A methionine on one helix of the target, a DUF2249 domain-containing protein from Pseudomonadota, lay amid the hydrophobic side chains of a 120-residue nanobody. Every structure here was computed, so each effect on binding is a prediction rather than a measurement.

Target sequence: MDRTLDVSALPAPEPMERILDALADLPPGDRLCVLHRREPYPLYDMLRRMGYRWEISSEDDRYRILISPVPKQQRPISRIRQQGVSRF

Starting nanobody: QVQLVESGGGLVQPGGSLRLSCAASGFTFSDYFASWVRQAPGEGFEWVSSISPSGKIWDGDSAKGRFTTSRDDAKNTLYLQMSNLQPEDTGVYYCATFGDLDSREPRSSWGQGTQVTVSS

The predicted pose of the binder on its target:
């Protein structure tokens, strides 16, 4: 199931805190869809290191980041940075 | 300039405890979120915990009930108190810092890691 979290109107540091809240409580098999007003560059390296993958898309006024967990057997074993449409 | 240096790892028996430290320098540590992650041999990264600039803590599944994360901004240091360690906790533990989501800087900083080995 996809959970939607709109942080686009929240002041720093609340967007990151809300994302961490949601990830900590995310049930197995669920995905988190985050809506934000700018491309969330700090989020990408964090997600990779926490064992998540993401897909990002943009609409006129905001970015949608769809986050899902990666099983440990499929997680990357290096610290390389990846594009938003690819794993990590 | 920017550095994160982990320490406090070592060899410990199952059920044992360790306290990891991460010394930050070259930036205003108190403004940043910080995380502990770990990597077992041949596996990918696993989130251990995160802490906000205000001290709010998020624990990953591996840390709940056993590990305590804290920060001392006066010392620019992040801590991980680990207890009841088991062989599956073996790995390299890294600290990282990252900014809030509104930051225009697209990067985070990472340390080189400290080895924790739990074996009988």
């Amino acid at each position: 199931m996809d959970r939607t979290l709109d942080v686009s109107a929240l002041p720093a540091p609340e967007p990151m805190e809300r994302i961490l809240d949601a990830l900590a409580d995310l049930p197995p098999g669920d995905r988190l869809c985050v809506l934000h007003r700018r491309e969330p560059y700090p989020l990408y390296d964090m997600l990779r290191r926490m064992g998540y993958r993401w897909e990002i898309s943009s609409e006129d006024d905001r970015y949608r980041i769809l986050i899902s967990p990666v099983p440990k057997q499929q997680r990357p074993i290096s610290r390389i940075r990846q594009q938003g449409v690819s794993r990590f | 300039q920017v550095q994160l240096v982990e320490s406090g790892g070592g060899l410990v028996q199952p059920g044992g405890s360790l306290r990891l430290s991460c010394a930050a320098s070259g930036f205003t540590f108190s403004d940043y979120f910080a995380s502990w992650v770990r990597q077992a041999p041949g596996e990918g990264f696993e989130w251990v915990s995160s802490i906000s600039p205000s001290g709010k803590i998020w624990d990953g599944d591996s840390a709940k009930g056993r590990f305590t994360t804290s920060r001392d901004d006066a010392k620019n240091t992040l801590y991980l108190q680990m207890s009841n360690l088991q062989p599956e906790d073996t790995g390299v533990y890294y600290c990282a810092t990252f900014g809030d989501l509104d930051s225009r800087e697209p990067r985070s900083s990472w340390g080189q890691g400290t080895q924790v080995t739990v074996s009988s």

Numbering runs sequentially along each chain, not by an antibody scheme. That methionine, Met16, touched the nanobody's Phe33 in CDR1 and its Phe98 and Leu101 in CDR3. Nearby, CDR2 faced the target's Glu17 and Asp21, while framework residues lay against its Asp45 and Arg49. Each variant was made from the best design so far, called the reference, and compared with it.

## Positions 50 and 52

Editing serine 50 to threonine and serine 52 to valine left the modelled interaction about the same. In CDR2, Thr50 rested on the target's Leu20, which serine had only grazed, and framework Trp47 reached it too. Val52, like serine, hardly met the target's Glu17. The added packing brought no clear benefit, and neither edit was kept.

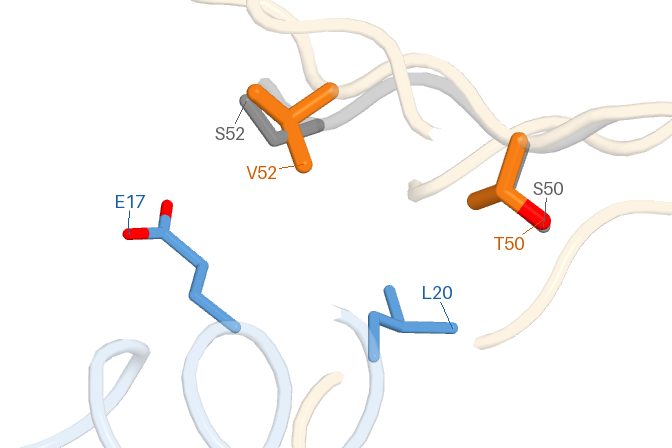
Serine 50 to threonine and serine 52 to valine near Glu17 and Leu20, with old side chains gray, new ones orange and target residues blue. Only one of the repeated predictions is pictured each time, with dashes for its possible hydrogen bonds; only those that persist from model to model count as bonds in the text.

## Position 99

Glycine 99 to leucine made no real difference to the modelled interaction. This CDR3 glycine had brushed the target's Met16 and Pro42, whereas leucine found no lasting partner. Although CDR2 gained contacts with the target's Pro13 and Glu17, the reference stayed.

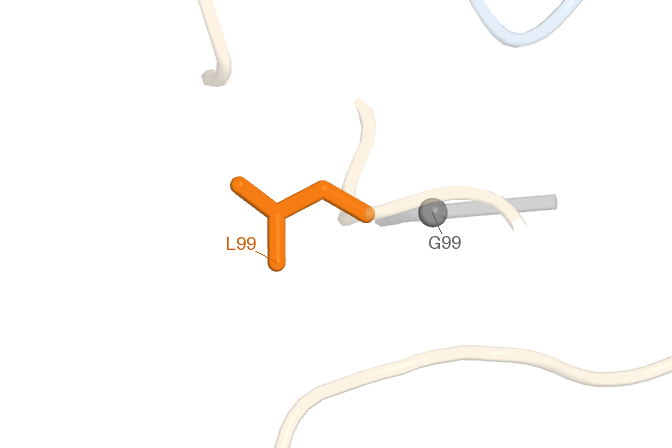
Glycine 99 to leucine, with no target residue near enough to draw.

## Position 106

With proline 106 to tryptophan, the modelled interaction held level. The larger CDR3 ring kept proline's contact with the target's Tyr41 and extended to Pro42, but covering more surface did not earn it a place.

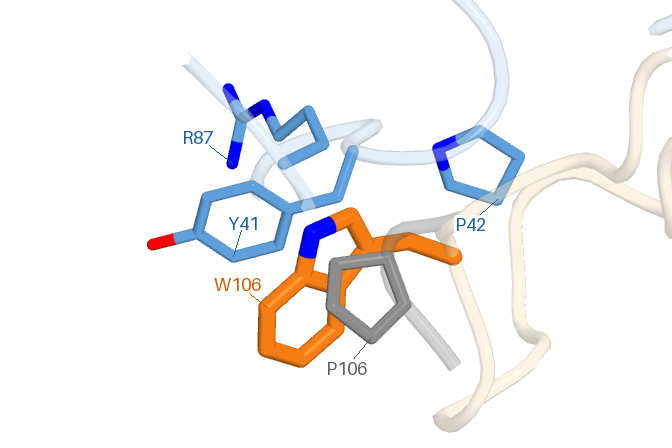
Proline 106 to tryptophan beside target Tyr41, Pro42 and Arg87.

## Position 59

Aspartate 59 to glycine strengthened the modelled interaction. Neither residue at this CDR2 position touched the target consistently, but framework Val37 now met the target's Met50, and Trp47 met its Leu20 and Leu23. Removing a charge or freeing the backbone may have let that hydrophobic face settle closer. This variant became the reference.

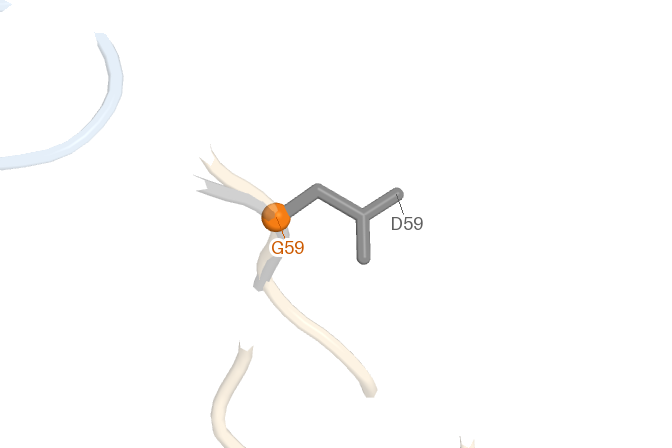
Aspartate 59 to glycine, with no target residue within drawing range.

## Position 100

The modelled interaction was essentially unchanged by aspartate 100 to glutamate. Both acids lay against the target's Ala12. The neighbouring CDR3 residue Asp102 lost its backbone hydrogen bond to the target's Arg38, at no evident cost. Aspartate was retained.

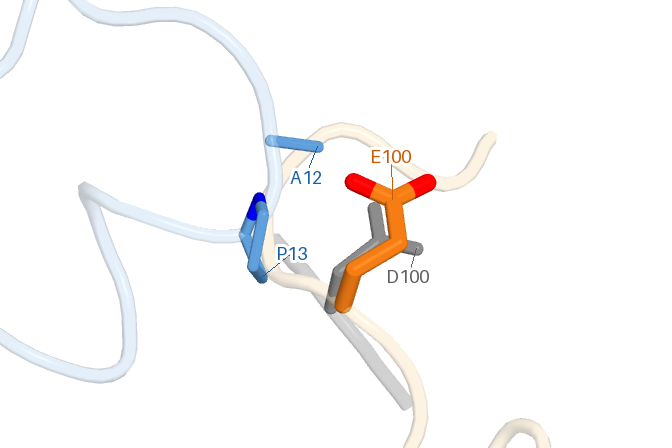
Aspartate 100 to glutamate near target Ala12 and Pro13.

## Position 102

Aspartate 102 to asparagine weakened the modelled interaction. Aspartate had formed a salt bridge with the target's Arg37 and a backbone hydrogen bond to Arg38. The neutral amide exchanged these for a hydrogen bond to the target's His36, apparently a poor trade in this setting, and was not adopted.

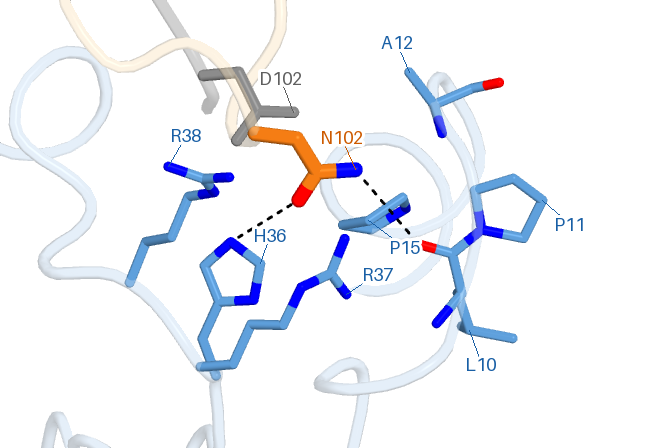
Aspartate 102 to asparagine near target His36, Arg37 and Arg38.

## Positions 58 and 101

Tryptophan 58 to tyrosine, together with leucine 101 to proline, gave a weaker modelled interaction. In CDR2, Tyr58 still covered the target's Glu17, Leu20 and Asp21, but lacked tryptophan's hydrogen bond to Asp21. Pro101 kept the target's Met16, His36 and Pro40 while losing Pro15 and Leu43, suggesting that it filled this largely hydrophobic patch less well. Either edit could have been responsible, and both were dropped.

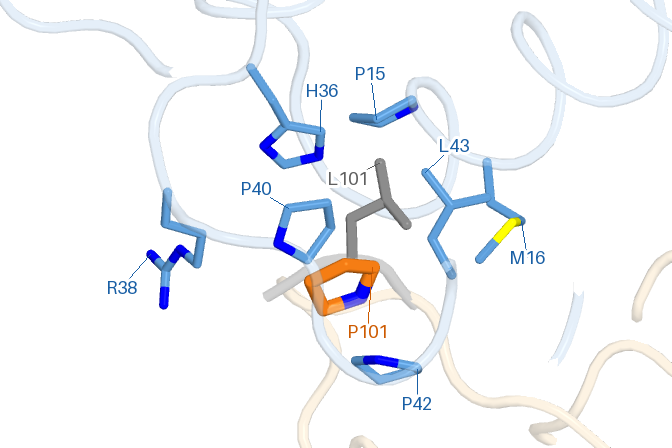
Leucine 101 to proline among target Pro15, Met16, His36, Pro40 and Leu43.

## Positions 58 and 101 again

Tryptophan 58 to leucine with leucine 101 to phenylalanine left the modelled interaction much as it was. Leu58 also lacked the hydrogen bond to the target's Asp21, while Phe101 reached the target's Ile19 instead of Leu43. The nanobody shifted, gaining hydrogen bonds from Ser52 and Ser54 to the target's Glu17 but losing, among other contacts, Lys56's salt bridge to Asp21. Gains and losses may have cancelled, and the reference stood.

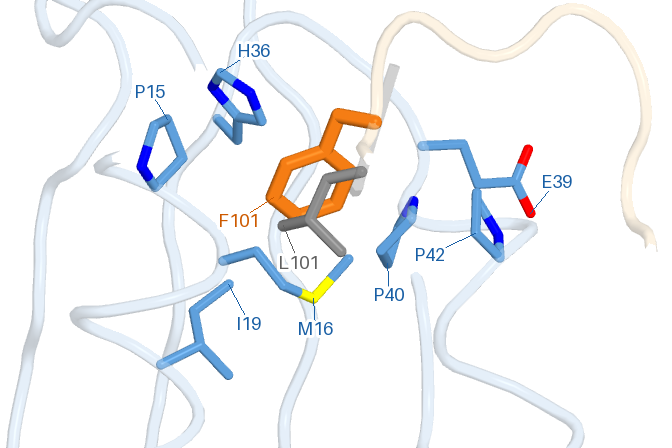
Leucine 101 to phenylalanine among target Pro15, Met16, Ile19, His36 and Pro40.

## Position 100 again

The modelled interaction weakened with aspartate 100 to tryptophan. The ring added the target's Pro13 to the Ala12 contact, while Asp102 lost its backbone bond to the target's Arg38. Glutamate had lost that bond harmlessly, so bulk or the missing charge seemed a likelier cause. The edit was discarded.

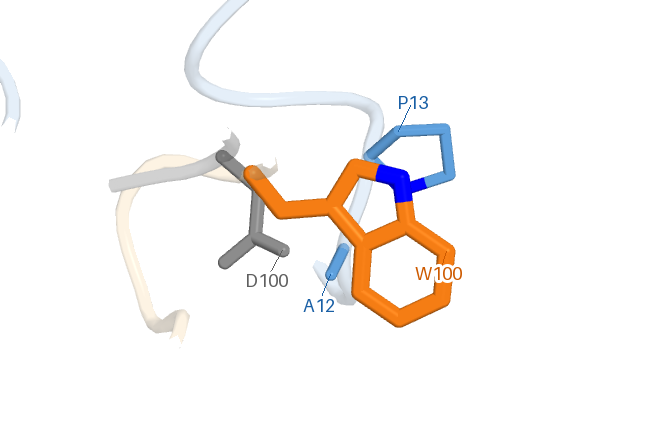
Aspartate 100 to tryptophan against target Ala12 and Pro13.

## Position 102 again

Changing aspartate 102 to serine made the modelled interaction weaker. Serine preserved the backbone bond to the target's Arg38 but could not form the salt bridge with Arg37. As with asparagine, the charge seemed to matter in this reference, which kept its aspartate.

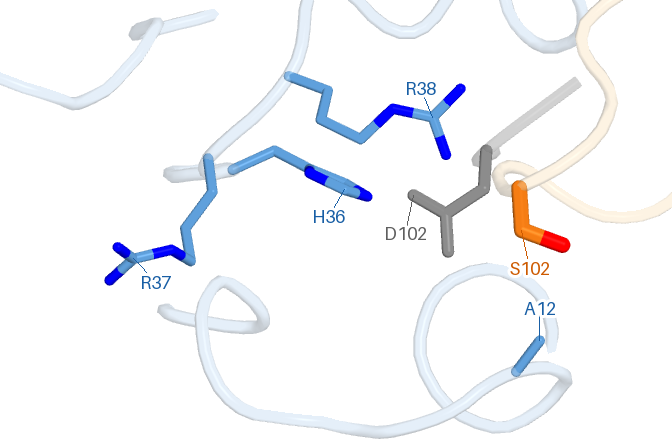
Aspartate 102 to serine near target Ala12, His36, Arg37 and Arg38.

## Back to position 100

Aspartate 100 to phenylalanine produced a weaker modelled interaction. Like tryptophan, it lay on the target's Ala12 and Pro13. Framework Val37 lost the target's Met50, though Phe45 gained a backbone hydrogen bond to its Arg75. This position appeared to prefer an acid to an aromatic ring, and aspartate remained.

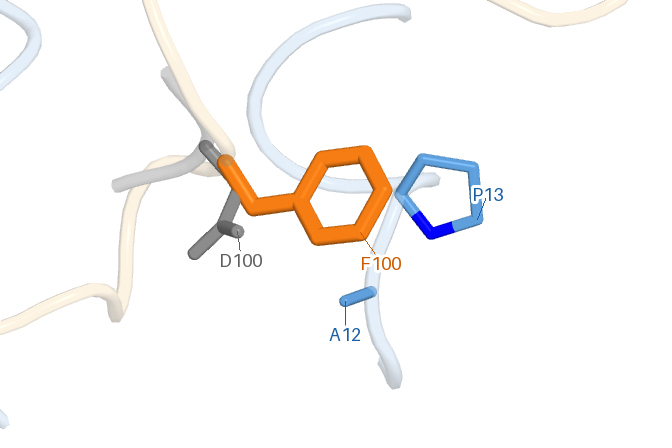
Aspartate 100 to phenylalanine beside target Ala12 and Pro13.

## Positions 98 and 104

Phenylalanine 98 to tyrosine and arginine 104 to aspartate made the modelled interaction far stronger. Arg104 in CDR3 had sat near the target's Arg38, positive against positive, and aspartate replaced that repulsion with a salt bridge. Tyr98 kept the target's Met46 and traded Met16 for Asp45. As the nanobody moved, Ser52 hydrogen-bonded to the target's Glu17 and Pro53 met its Pro13, while the framework packing gained with Gly59 disappeared. Charge reversal was a plausible explanation, but neither edit was tested alone. Both entered the new reference.

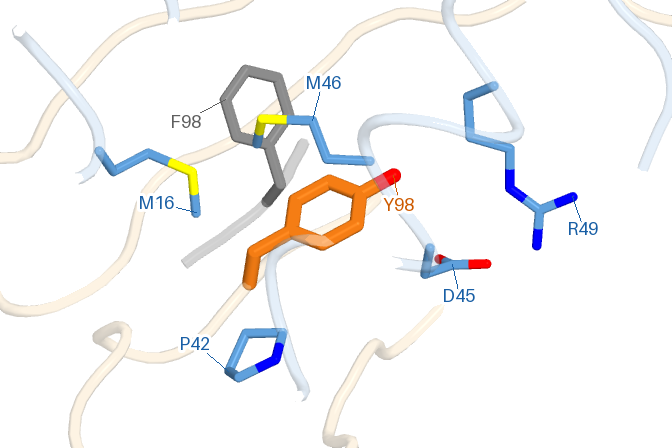
Phenylalanine 98 to tyrosine near target Met16, Pro42, Asp45, Met46 and Arg49.

## Back to positions 58 and 101

A far weaker modelled interaction followed tryptophan 58 to phenylalanine with leucine 101 to valine. Phe58 could not hydrogen-bond to the target's Asp21, and the shorter Val101 no longer reached its Pro42 or Leu43. The binding position changed, separating Tyr98 from the target's Asp45. Because the Asp21 bond had also vanished in the neutral Leu58 and Phe101 pair, too little bulk at 101 was a reasonable, unproven suspect. Neither edit survived.

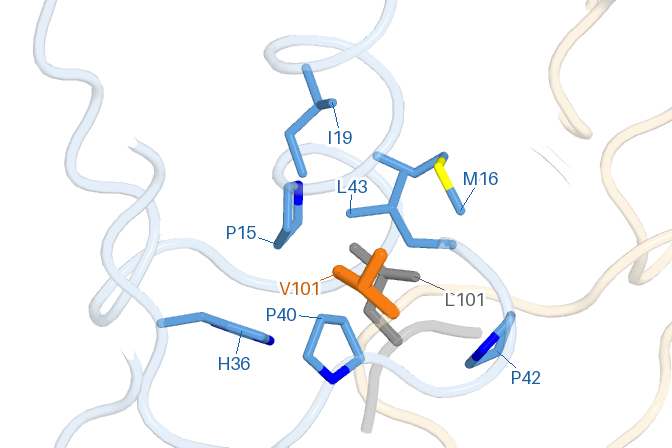
Leucine 101 to valine among target Pro15, Met16, Pro40, Pro42 and Leu43.

## Positions 33 and 52

Phenylalanine 33 to tyrosine plus serine 52 to proline weakened the modelled interaction greatly. Tyr33 hydrogen-bonded to the backbone of the target's Pro13 but gave up packing on Glu17 and Leu20. Pro52 touched Glu17 without being able to donate serine's hydrogen bond. In the shifted complex, Ser54 also lost its bond to Glu17, and Lys56 its bridge to the target's Asp21. Disruption along this helix probably explained the decline, and the pair was rejected.

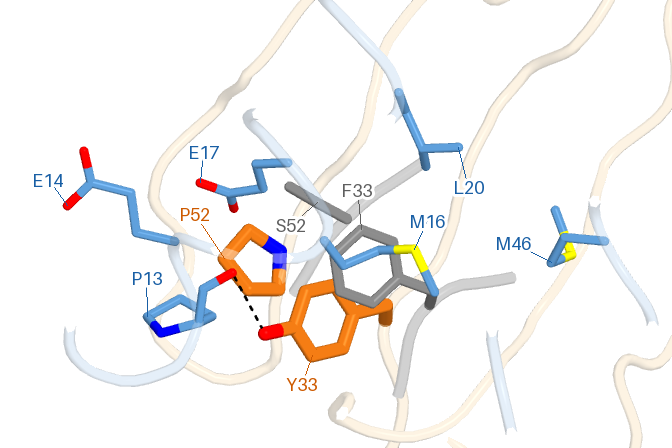
Phenylalanine 33 to tyrosine and serine 52 to proline near target Pro13, Met16, Glu17 and Leu20.

## Positions 33 and 98

The modelled interaction became much weaker with phenylalanine 33 to leucine and tyrosine 98 to histidine. Leu33 held only the target's Leu20, losing Pro13, Met16 and Glu17, while His98 kept Met46 but lost Asp45. The nanobody moved, and Ser52 parted from Glu17. New framework salt bridges to the target's Lys72 apparently could not offset the smaller central side chains, so the reference was unchanged.

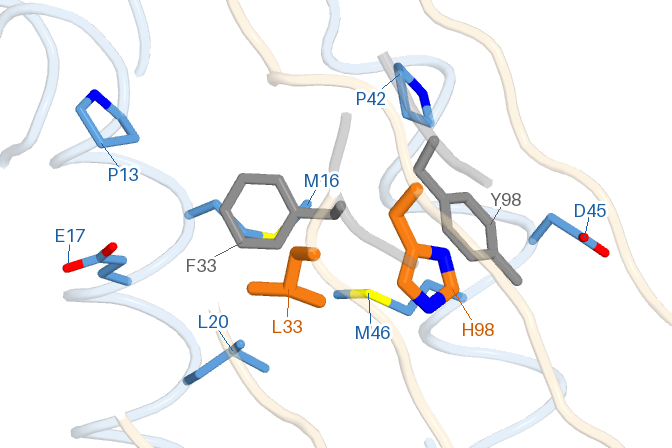
Phenylalanine 33 to leucine and tyrosine 98 to histidine near target Met16, Leu20, Asp45 and Met46.

## Positions 56 and 102

Lysine 56 to tyrosine with aspartate 102 to asparagine gave a stronger modelled interaction. In CDR2, Tyr56 exchanged the salt bridge to the target's Asp21 for packing on Glu17 and Arg79. Asn102 lost the bridge to the target's Arg37, kept the backbone bond to Arg38, and hydrogen-bonded to His36 and the Leu10 backbone.

The nanobody repositioned, loosening some Phe33 and Leu101 packing but engaging the target's tail: Glu46 paired with its Arg75, Trp47 met its Ile77, and Ile57 bonded backbone to backbone with its Ile80. Asparagine had hurt earlier, so Tyr56 or the nearby Asp104 may have changed what this position needed. Both edits were carried forward.

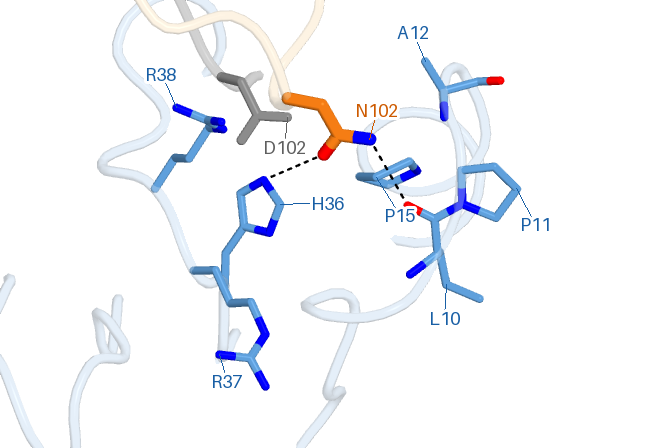
Aspartate 102 to asparagine near target Leu10, His36, Arg37 and Arg38.

## Position 54

Serine 54 to glycine sharply weakened the modelled interaction. Without its hydroxyl, this CDR2 residue lost the hydrogen bond to the target's Glu17, and Tyr56 came off Glu17 too. Serine probably anchored the loop, and it was retained.

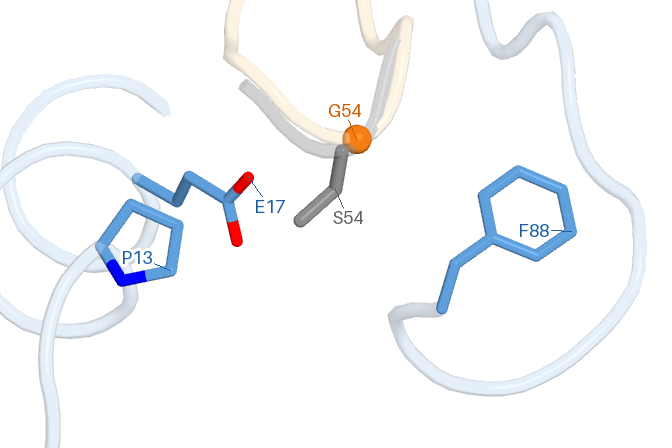
Serine 54 to glycine near target Pro13, Glu17 and Phe88.

## What the predictions favor

The best design overall carried Tyr56, Gly59, Tyr98, Asn102 and Asp104. Its modelled interaction was far stronger than the starting one, with a confidently predicted interface.

Final nanobody: QVQLVESGGGLVQPGGSLRLSCAASGFTFSDYFASWVRQAPGEGFEWVSSISPSGYIWGGDSAKGRFTTSRDDAKNTLYLQMSNLQPEDTGVYYCATYGDLNSDEPRSSWGQGTQVTVSS

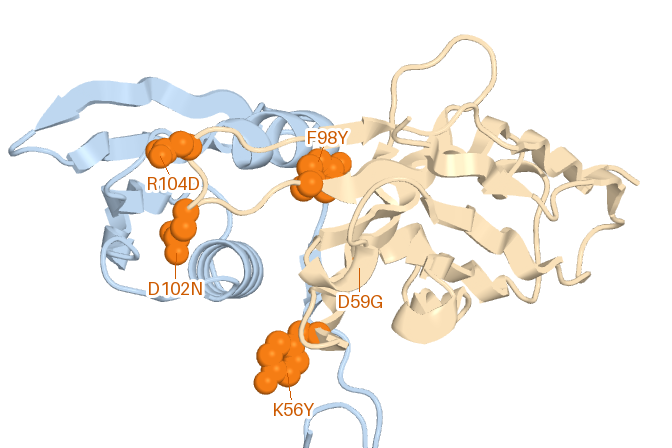
The final complex, with the target pale blue, the nanobody pale orange and side chains that differ from the start as orange spheres.

The predictions favor substantial hydrophobic side chains around the target's Met16, namely the nanobody's Phe33 and Leu101, with Tyr98 spanning the target's Pro42, Asp45 and Met46. The target's Glu17 suits small hydrogen-bond donors at nanobody positions 52 and 54, and its Arg38 suits an acid at 104. Nanobody Tyr56 and Trp58 bridge the target's helix and tail, Ile57 and Gly59 pair with the tail's backbone, and framework Trp47 and Trp110 cover the target's Arg49.

In the nanobody, the models argue against aromatics at 100, glycine at 54 and, less directly, a positive charge at 104 or smaller side chains at 33, 98 and 101. Position 102 depends on context: aspartate was favored at first, and asparagine succeeded only in a design that also carried Tyr56, Tyr98 and Asp104.